# A nanobody against a Vibrio Hpt domain

A histidine on one helix of the target, an Hpt domain-containing protein from Vibrio, lay against three side chains of a modeled nanobody. Its ring offered both a flat surface for packing and nitrogens for hydrogen bonding. Nearby ran a helical face bearing threonines, a leucine and several glutamates. All structures and binding effects described here were computed, and none has been checked by experiment.

Target sequence: PADMQHHMATVYLETMTEDLEALKAHLHEPKHLLQTVHKIKGGLAQIGLERIHQSALLTEQLGRSDSPLYQTALERLITDLELSVNDVHHWVTQHT

Starting nanobody sequence: EVQLVESGGGLVQAGGSLRLSCVASGITISGRVMAWYRQPPGNERDWVATIIRDSTDYADSVKGRFTVSRDNAKNTLYLQMNSLEPEDTATYYCWDFRNRIWGQGTLVTVSS

The two are predicted to dock like this:
């Protein structure tokens, strides 16, 4: 129902904003971000943002394997998350 | 019981400034998604600004002129309004997204 969607969107905004701050603040030490990426992956699955969830899954896999692509994947994930926060924020402002 | 109480509205001339306050009780506003909306006379409520933790966003019509902030110690949300224009005339409301509750509003009238 609309009330449950609104609640989930509000919680997403609150929690994802915190996780984004952590990702950005610690990009210089990306190996320390694996727990944060794992947490973000779970949150994306809960709200049903499948495309970004797959991006987080790939990012986690690259980090665990020490891939040279890990940093690039983190940066793309940050961009996707920022866009999603903006989209979710727009939605909640229209559904009071 | 959750309550939001807005204050600080009044009559101001174009170009002037006002700071609105929204005191919350029954909730702790720290980290919450809170917003300001406004309702111009005879119109629907329009979104003005949102704060999520330390992140803020603004409607295009107020960007650069309005600043939302909060004082967690006072459990109070603020809206600093600068360079006011007659089109800013409205009743201003704070909004708690979690509880979906409005305050009573505070009227801002901007004269030319």
């Amino acid at each position: 129902p609309a009330d449950m969607q609104h609640h989930m969107a509000t919680v997403y905004l609150e929690t994802m904003t915190e996780d984004l701050e952590a990702l950005k603040a610690h990009l210089h030490e990306p190996k320390h971000l694996l727990q944060t990426v794992h947490k973000i992956k779970g949150g994306l699955a809960q709200i049903g943002l499948e495309r970004i969830h797959q991006s987080a899954l790939l990012t986690e896999q690259l980090g665990r394997s020490d891939s040279p692509l890990y940093q690039t994947a983190l940066e793309r994930l940050i961009t996707d998350l920022e866009l999603s926060v903006n989209d979710v924020h727009h939605w909640v402002t229209q559904h009071t | 019981e959750v309550q939001l109480v807005e204050s600080g509205g009044g009559l101001v001339q174009a170009g002037g400034s006002l700071r609105l306050s929204c005191v919350a009780s029954g909730i702790t506003i720290s980290g919450r998604v809170m917003a300001w909306y406004r309702q111009p006379p005879g119109n629907e409520r329009d979104w003005v600004a949102t704060i999520i933790r330390d992140s803020t966003d603004y409607a295009d019509s107020v960007k650069g002129r309005f600043t939302v902030s909060r004082d967690n110690a006072k459990n109070t949300l603020y809206l600093q309004m600068n360079s006011l224009e007659p089109e800013d005339t409205a009743t201003y409301y704070c909004w708690d997204f979690r509880n979906r509750i409005w305050g009573q509003g505070t009227l801002v009238t901007v004269s030319s």

Residues are numbered sequentially along each chain, without an antibody numbering scheme. The histidine was target His89, contacted by nanobody Trp47, Thr50 and Asp57. The nanobody's CDR1 and CDR2 loops covered the target from Thr10 to Glu21, while CDR3 reached both ends of the target chain. Nanobody Tyr37, Trp95 and Trp102 gathered around the target's terminal Thr96. Each mutation below was made in the nanobody and compared with the best design so far.

## CDR2 and the target's His89

Ser55→Arg was computed to be strongly unfavorable. This CDR2 serine had only grazed target Thr17, and the mutant could not be placed on the target with confidence. Arginine added considerable length and a positive charge, but the loss of so slight a contact did not explain the result.

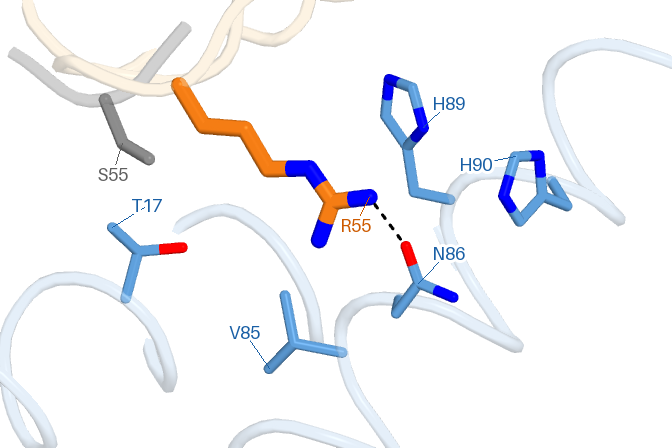
Ser55→Arg near target Thr17, Asn86 and His89, with the old side chain in gray, the new one in orange and target residues in blue. Only one of the repeated predictions is pictured each time, with dashes for its possible hydrogen bonds; the description keeps to bonds found in a majority of the models.

Thr50→Ile made predicted binding much weaker. Thr50, in CDR2, had both packed against target His89 and hydrogen-bonded to it. Isoleucine kept the branched shape but replaced the hydroxyl with a larger nonpolar group, and no reliable complex emerged.

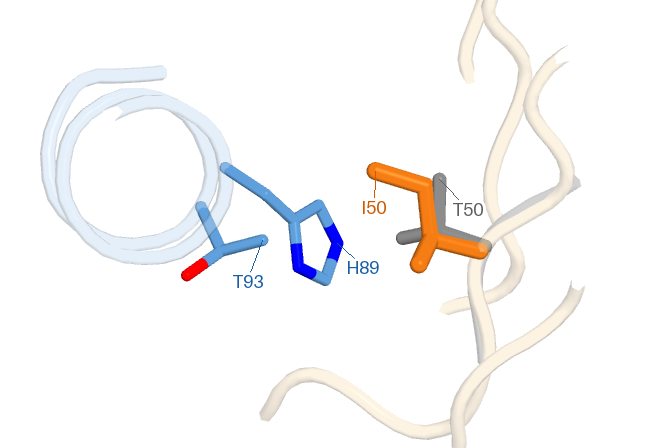
Thr50→Ile, overlaid on the earlier design's pose, beside target His89 and Thr93.

With Thr50→Ala, predicted binding was again far weaker and the pose uncertain. Alanine could hardly have crowded His89, so excess bulk could not account for both mutants. Their shared lack of a hydroxyl suggested that the hydrogen bond mattered.

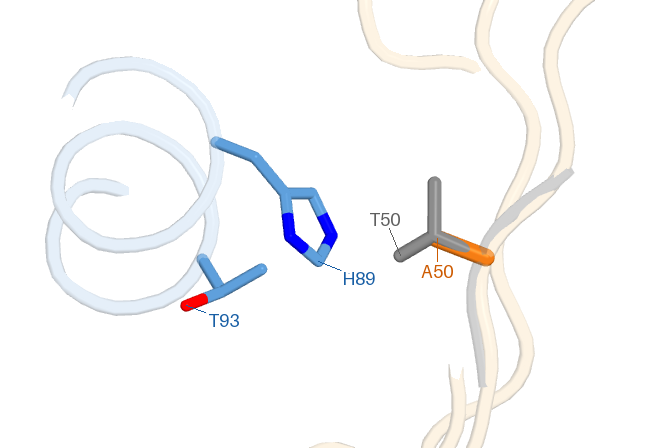
Thr50→Ala, overlaid on the earlier design's pose, with target His89 and Thr93.

## The helical face beneath the three loops

Phe97→Met was computed to be highly unfavorable. The CDR3 phenylalanine had spanned two target helices, touching His6 and Thr10 on one and Val92 and Thr93 on the other. Methionine was also hydrophobic, though flexible where the ring was rigid, yet it gave no dependable pose in which to examine its packing.

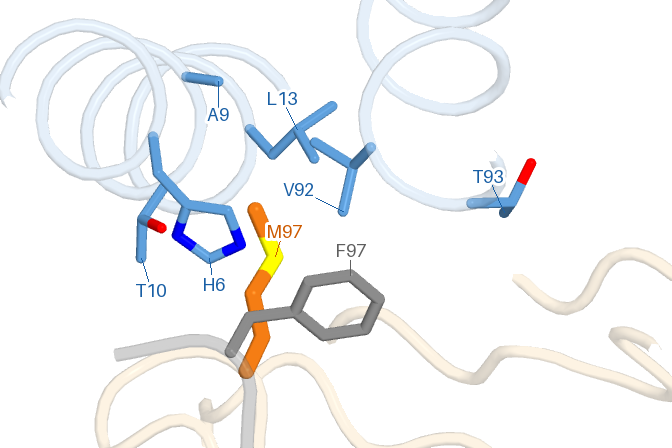
Phe97→Met among target His6, Thr10, Val92 and Thr93.

Predicted binding fell sharply with Val33→Asn. In CDR1, Val33 had rested on target Thr10, Leu13 and Glu14, and its backbone had hydrogen-bonded to Glu14. The mutant's position was unresolved. A polar amide was probably a poor substitute for a compact hydrocarbon against the leucine.

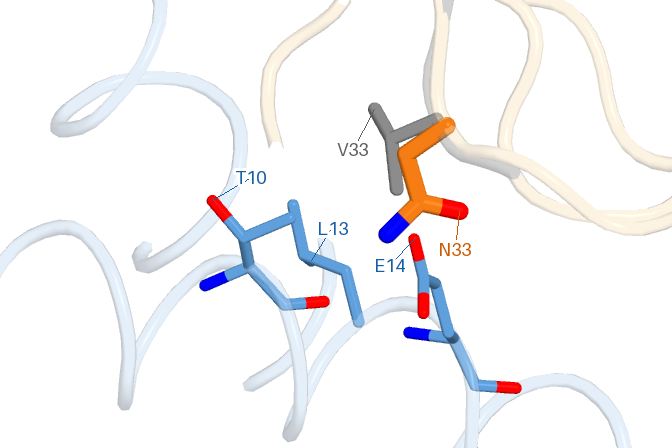
Val33→Asn, superimposed on the earlier design's pose, facing target Thr10, Leu13 and Glu14.

Arg100→Tyr also gave much weaker predicted binding. This CDR3 arginine had linked the two ends of the target, forming a salt bridge with Asp3, packing on His6 and hydrogen-bonding to the backbone of Thr96. No confident complex was found with tyrosine, which presumably lacked the charge and flexible reach to serve all these partners.

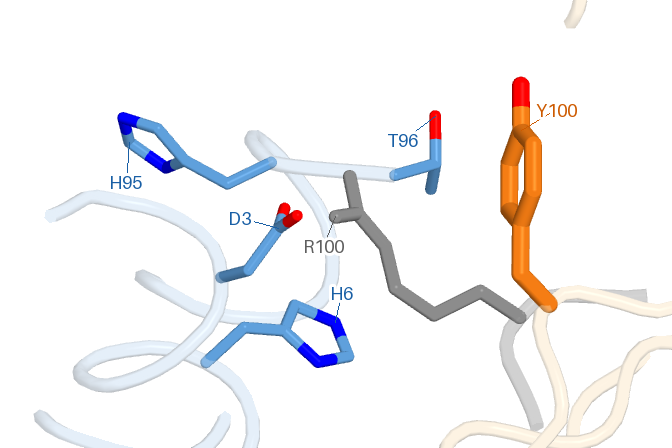
Arg100→Tyr, superimposed on the earlier design's pose, near target Asp3, His6 and Thr96.

The computed effect of Arg98→Gly was strongly unfavorable. Arg98, also in CDR3, had formed a salt bridge with target Glu14, and the mutant had no well-defined pose. Glycine removed the charge and may also have loosened the loop, two effects that this mutant could not separate.

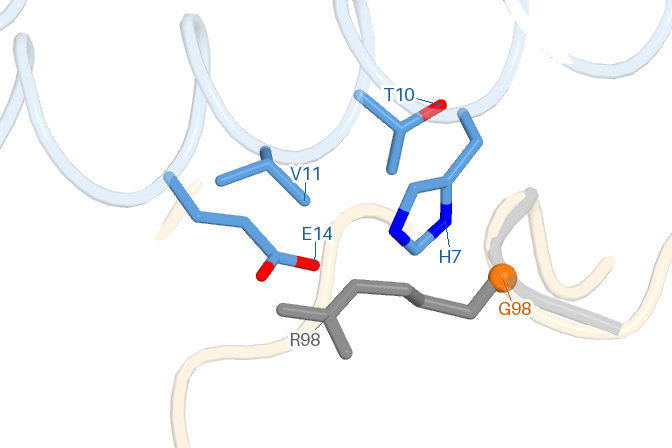
Arg98→Gly, set on the earlier design's pose, beside target Thr10 and Glu14.

Ile52→Leu, though chemically conservative, left predicted binding far weaker. The CDR2 isoleucine had packed against target Leu13 and Thr17. Leucine has the same volume but branches one carbon farther from the backbone. Shape may therefore have mattered, although the mutant was placed too uncertainly to reveal a specific misfit.

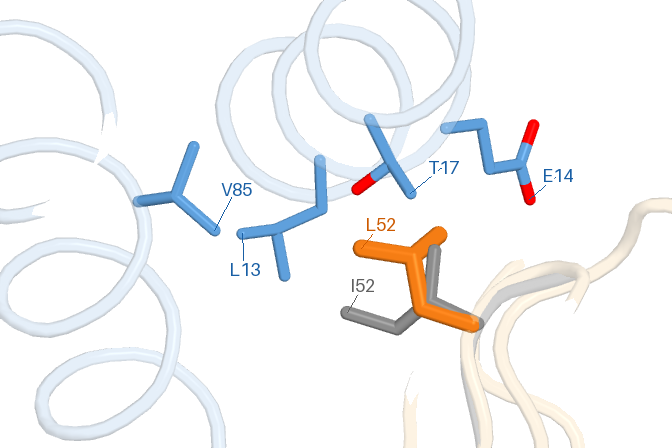
Ile52→Leu, set on the earlier design's pose, against target Leu13 and Thr17.

## Position 97 and the row of glutamates

Phe97→Tyr was computed to be unfavorable. The tyrosine still packed on target Thr10 and Val92 but no longer on His6 or Thr93. In CDR2, nanobody Arg53 exchanged its salt bridge with target Glu21 for one with Glu18 and gained a hydrogen bond to the Glu14 backbone. The added hydroxyl may thus have shifted the fit across the interface.

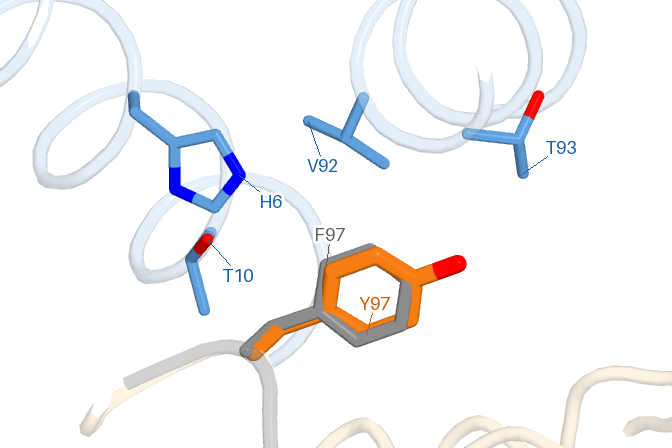
Phe97→Tyr with target His6, Thr10, Val92 and Thr93.

For Phe97→Ile, predicted binding was much weaker. A branched aliphatic group replaced the ring between the two target helices, and no trustworthy pose resulted. As with methionine, hydrophobicity alone did not appear sufficient.

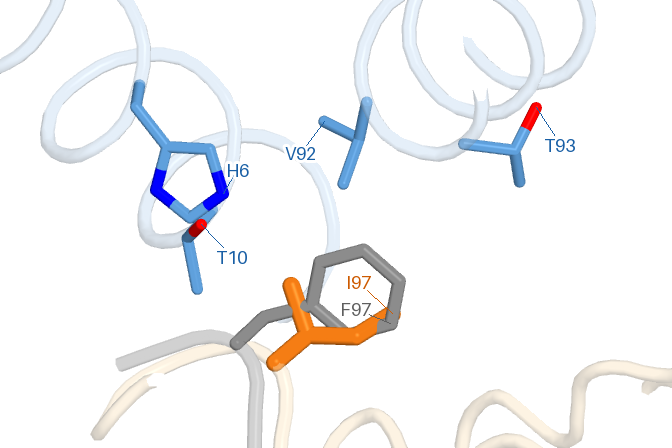
Phe97→Ile between target His6 and Thr10 on one side and Val92 and Thr93 on the other.

Arg32→Gln proved strongly unfavorable in the calculation. This CDR1 arginine had made only a glancing contact with target Glu14, yet the mutant could not be confidently positioned. The contact did not account for so large an effect. Longer-range attraction to the acidic helix, or support for the loop, might have contributed.

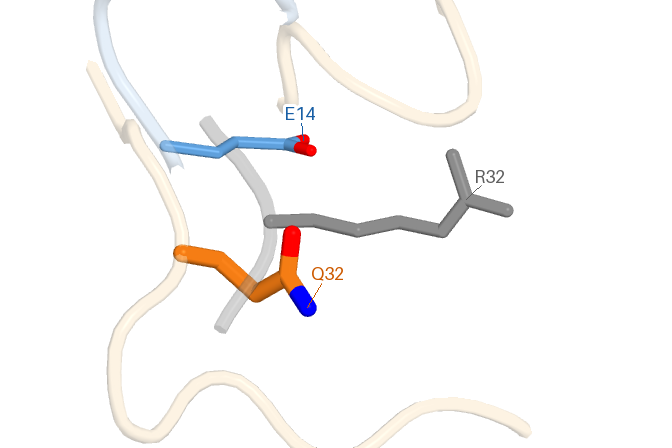
Arg32→Gln near target Glu14.

Arg98→Ile likewise weakened predicted binding greatly and left the complex ill-defined. Unlike glycine, isoleucine supplied bulk and a restrained backbone, but it too could not pair with target Glu14. The lost salt bridge was the simplest inference covering both mutants.

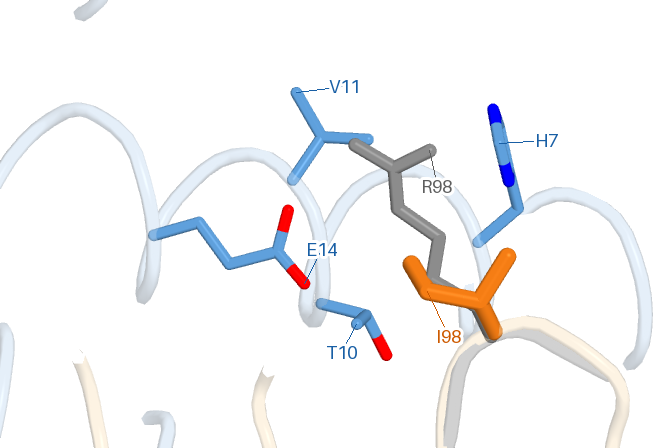
Arg98→Ile, overlaid on the earlier design's pose, with target Thr10, Val11 and Glu14.

Predicted binding was far weaker after Arg53→Asp. The arginine had lain along target Thr17 and Glu18 and formed a salt bridge with Glu21. No reliable pose remained, plausibly because the mutation put a negative charge opposite a row of glutamates.

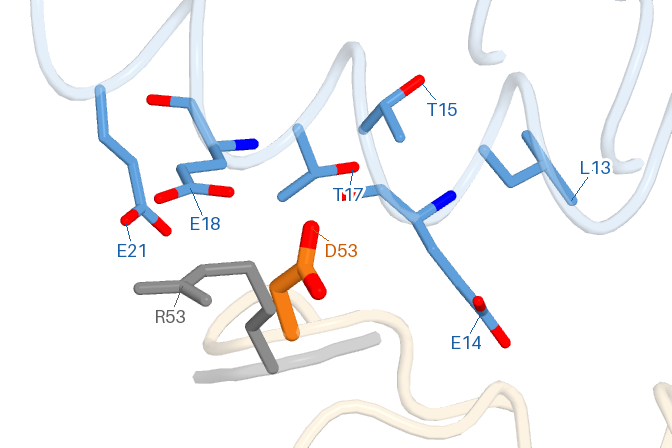
Arg53→Asp, overlaid on the earlier design's pose, facing target Glu14, Thr17, Glu18 and Glu21.

Phe97→Thr left predicted binding about the same. Of the ring's former partners, threonine touched only target Thr10. Nanobody Val33 also lost its packing on Thr10 and its backbone hydrogen bond to Glu14. The contacts did not explain why this small polar residue was tolerated when closer analogs were not. The starting sequence remained the best design so far.

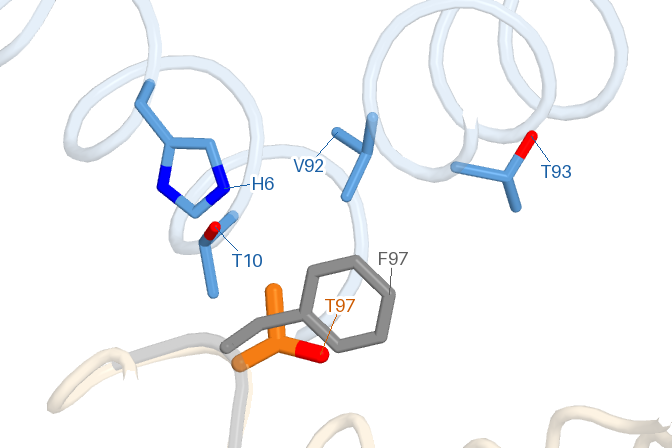
Phe97→Thr beside target His6, Thr10, Val92 and Thr93.

## The flanks of CDR2

Asp57→Phe was computed to be favorable. Both the old and new CDR2 side chains packed on target His89, but an aromatic ring could offer the histidine a broader surface. Removing a negative charge near an acidic target may also have helped. The backbone hydrogen bond from nanobody Val33 to target Glu14 disappeared, suggesting that it was dispensable. This mutant became the best design so far, and Phe57 was carried forward.

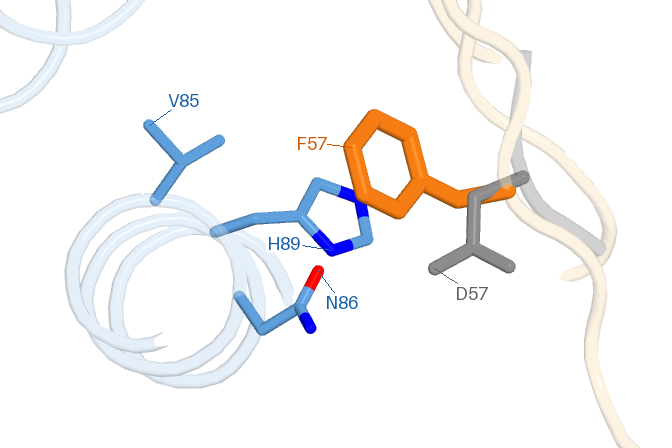
Asp57→Phe next to target Val85, Asn86 and His89.

In the Phe57 design, Arg53→Lys made no appreciable difference to predicted binding. Lysine only brushed target Thr17 and Glu18 and formed no salt bridge with Glu21. Taken with the aspartate mutant, this suggested that a suitable charge mattered more here than a particular ion pair. Arg53 was retained.

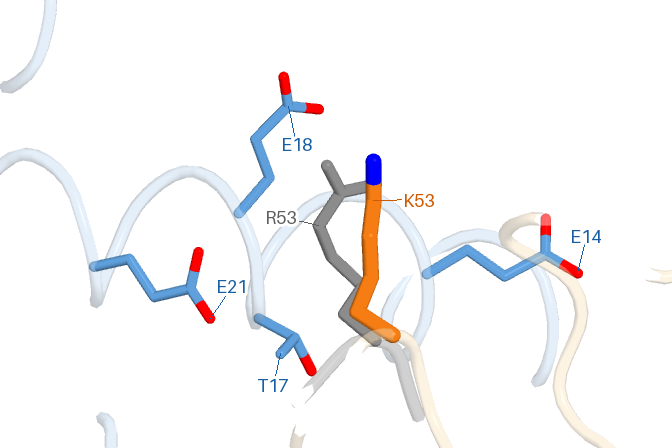
Arg53→Lys along target Thr17, Glu18 and Glu21.

## Between the two helices

Phe97→Ile, now made alongside Phe57, gave weaker predicted binding. In this background the phenylalanine had packed on target Val92 and Thr93. Isoleucine kept Val92 and reached His6 and Thr10, but lost Thr93. That loss could not be a full explanation, since the tolerated threonine mutant had also lacked the contact. Phe97 stayed.

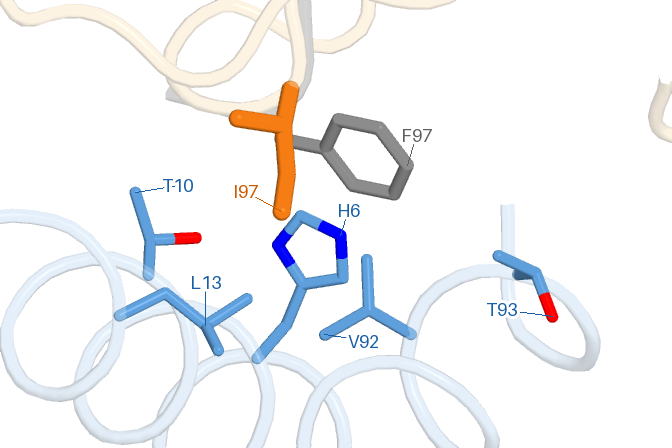
Phe97→Ile in the Phe57 design, with target His6, Thr10, Leu13, Val92 and Thr93.

Val33→Tyr was computed to be strongly unfavorable. Tyrosine preserved the valine's contacts with target Thr10, Leu13 and Glu14 and extended to His89 and Val92. Elsewhere, however, nanobody Phe97 lost its packing on Thr93, and Arg100 lost its hydrogen bond to the Thr96 backbone. Nanobody Tyr37 switched its hydrogen bond from the backbone of Thr93 to Thr96.

The larger ring appeared to gain local contacts by disturbing those at the target's C-terminal end. Together with the asparagine mutant, it suggested that position 33 suited a side chain both small and nonpolar. The mutation was not kept.

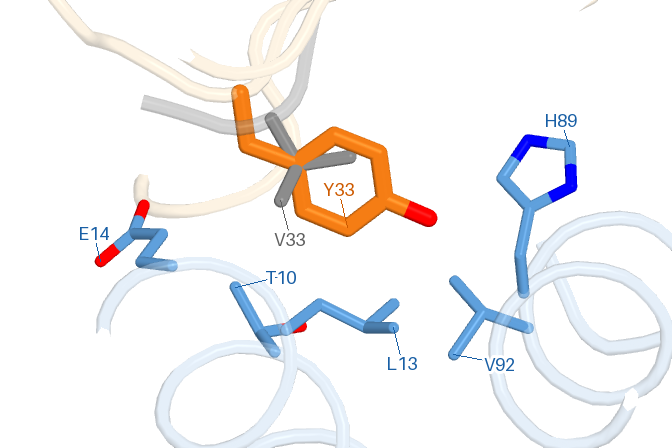
Val33→Tyr among target Thr10, Leu13, Glu14, His89 and Val92.

## Position 55 and the acidic edge

Ser55→Arg, made in the Phe57 design, gave stronger predicted binding. The serine had made no consistent contact with the target. Arginine packed on Thr17 and formed salt bridges with Glu21 and Glu82, linking two target helices, though it also came near the positive Lys24. An approach between two negative residues, nanobody Asp54 and target Glu21, disappeared as well. These gains probably outweighed any repulsion from the lysine, and the mutant became the best design so far.

The same mutation had been computed to be strongly unfavorable in the starting nanobody, which differed only at position 57. Its value therefore seemed to depend on that neighbor, although the uncertain pose of the earlier mutant left the mechanism open.

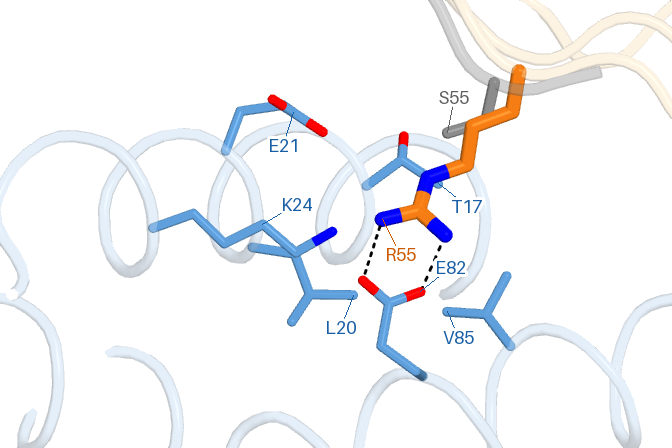
Ser55→Arg in the Phe57 design, near target Thr17, Glu21, Lys24 and Glu82.

## The resulting interface

The best design overall was Ser55→Arg + Asp57→Phe. Its predicted binding was far stronger than that of the starting nanobody, and its interface was modeled with confidence. Arg55 now paired with target Glu21, while Arg53 continued to pack on Thr17 and Glu18.

Final nanobody sequence: EVQLVESGGGLVQAGGSLRLSCVASGITISGRVMAWYRQPPGNERDWVATIIRDRTFYADSVKGRFTVSRDNAKNTLYLQMNSLEPEDTATYYCWDFRNRIWGQGTLVTVSS

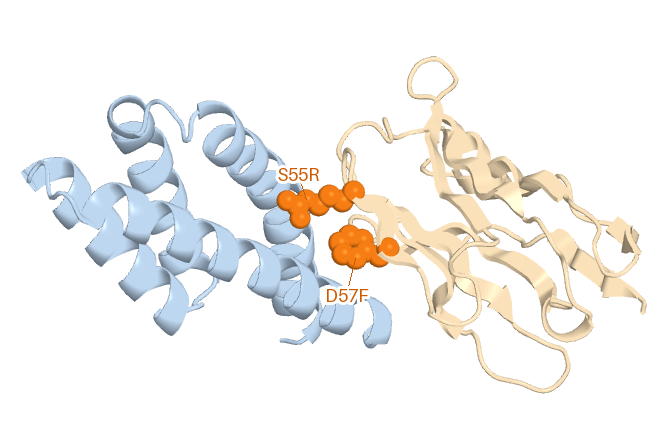
The whole final complex, with the target in pale blue, the nanobody in pale orange and the changed side chains, Arg55 and Phe57, as orange spheres.

## What the target asks of a binder

Around target His89, the predictions favored a small hydrogen-bonding side chain, nanobody Thr50, with an aromatic ring at position 57. Against target Leu13 they favored the compact, branched Val33 and Ile52. Phenylalanine suited position 97 between the helices, although threonine was tolerated in the starting design. Nanobody Tyr37, Trp47, Trp95 and Trp102 held the target's C-terminal region, but were never varied.

Across the target's acidic residues, the predictions favored positive side chains: Arg100 at Asp3, Arg98 and Arg32 near Glu14, and arginine or lysine at position 53. Arg55 at Glu21 and Glu82 was favored only with Phe57 present.

The changes to avoid, on these predictions, were removing or reversing those charges, losing the hydroxyl at position 50, placing a polar or bulky group at 33, moving the branch at 52, and putting methionine, isoleucine or tyrosine at 97. Neither chemical similarity nor additional contacts guaranteed stronger predicted binding.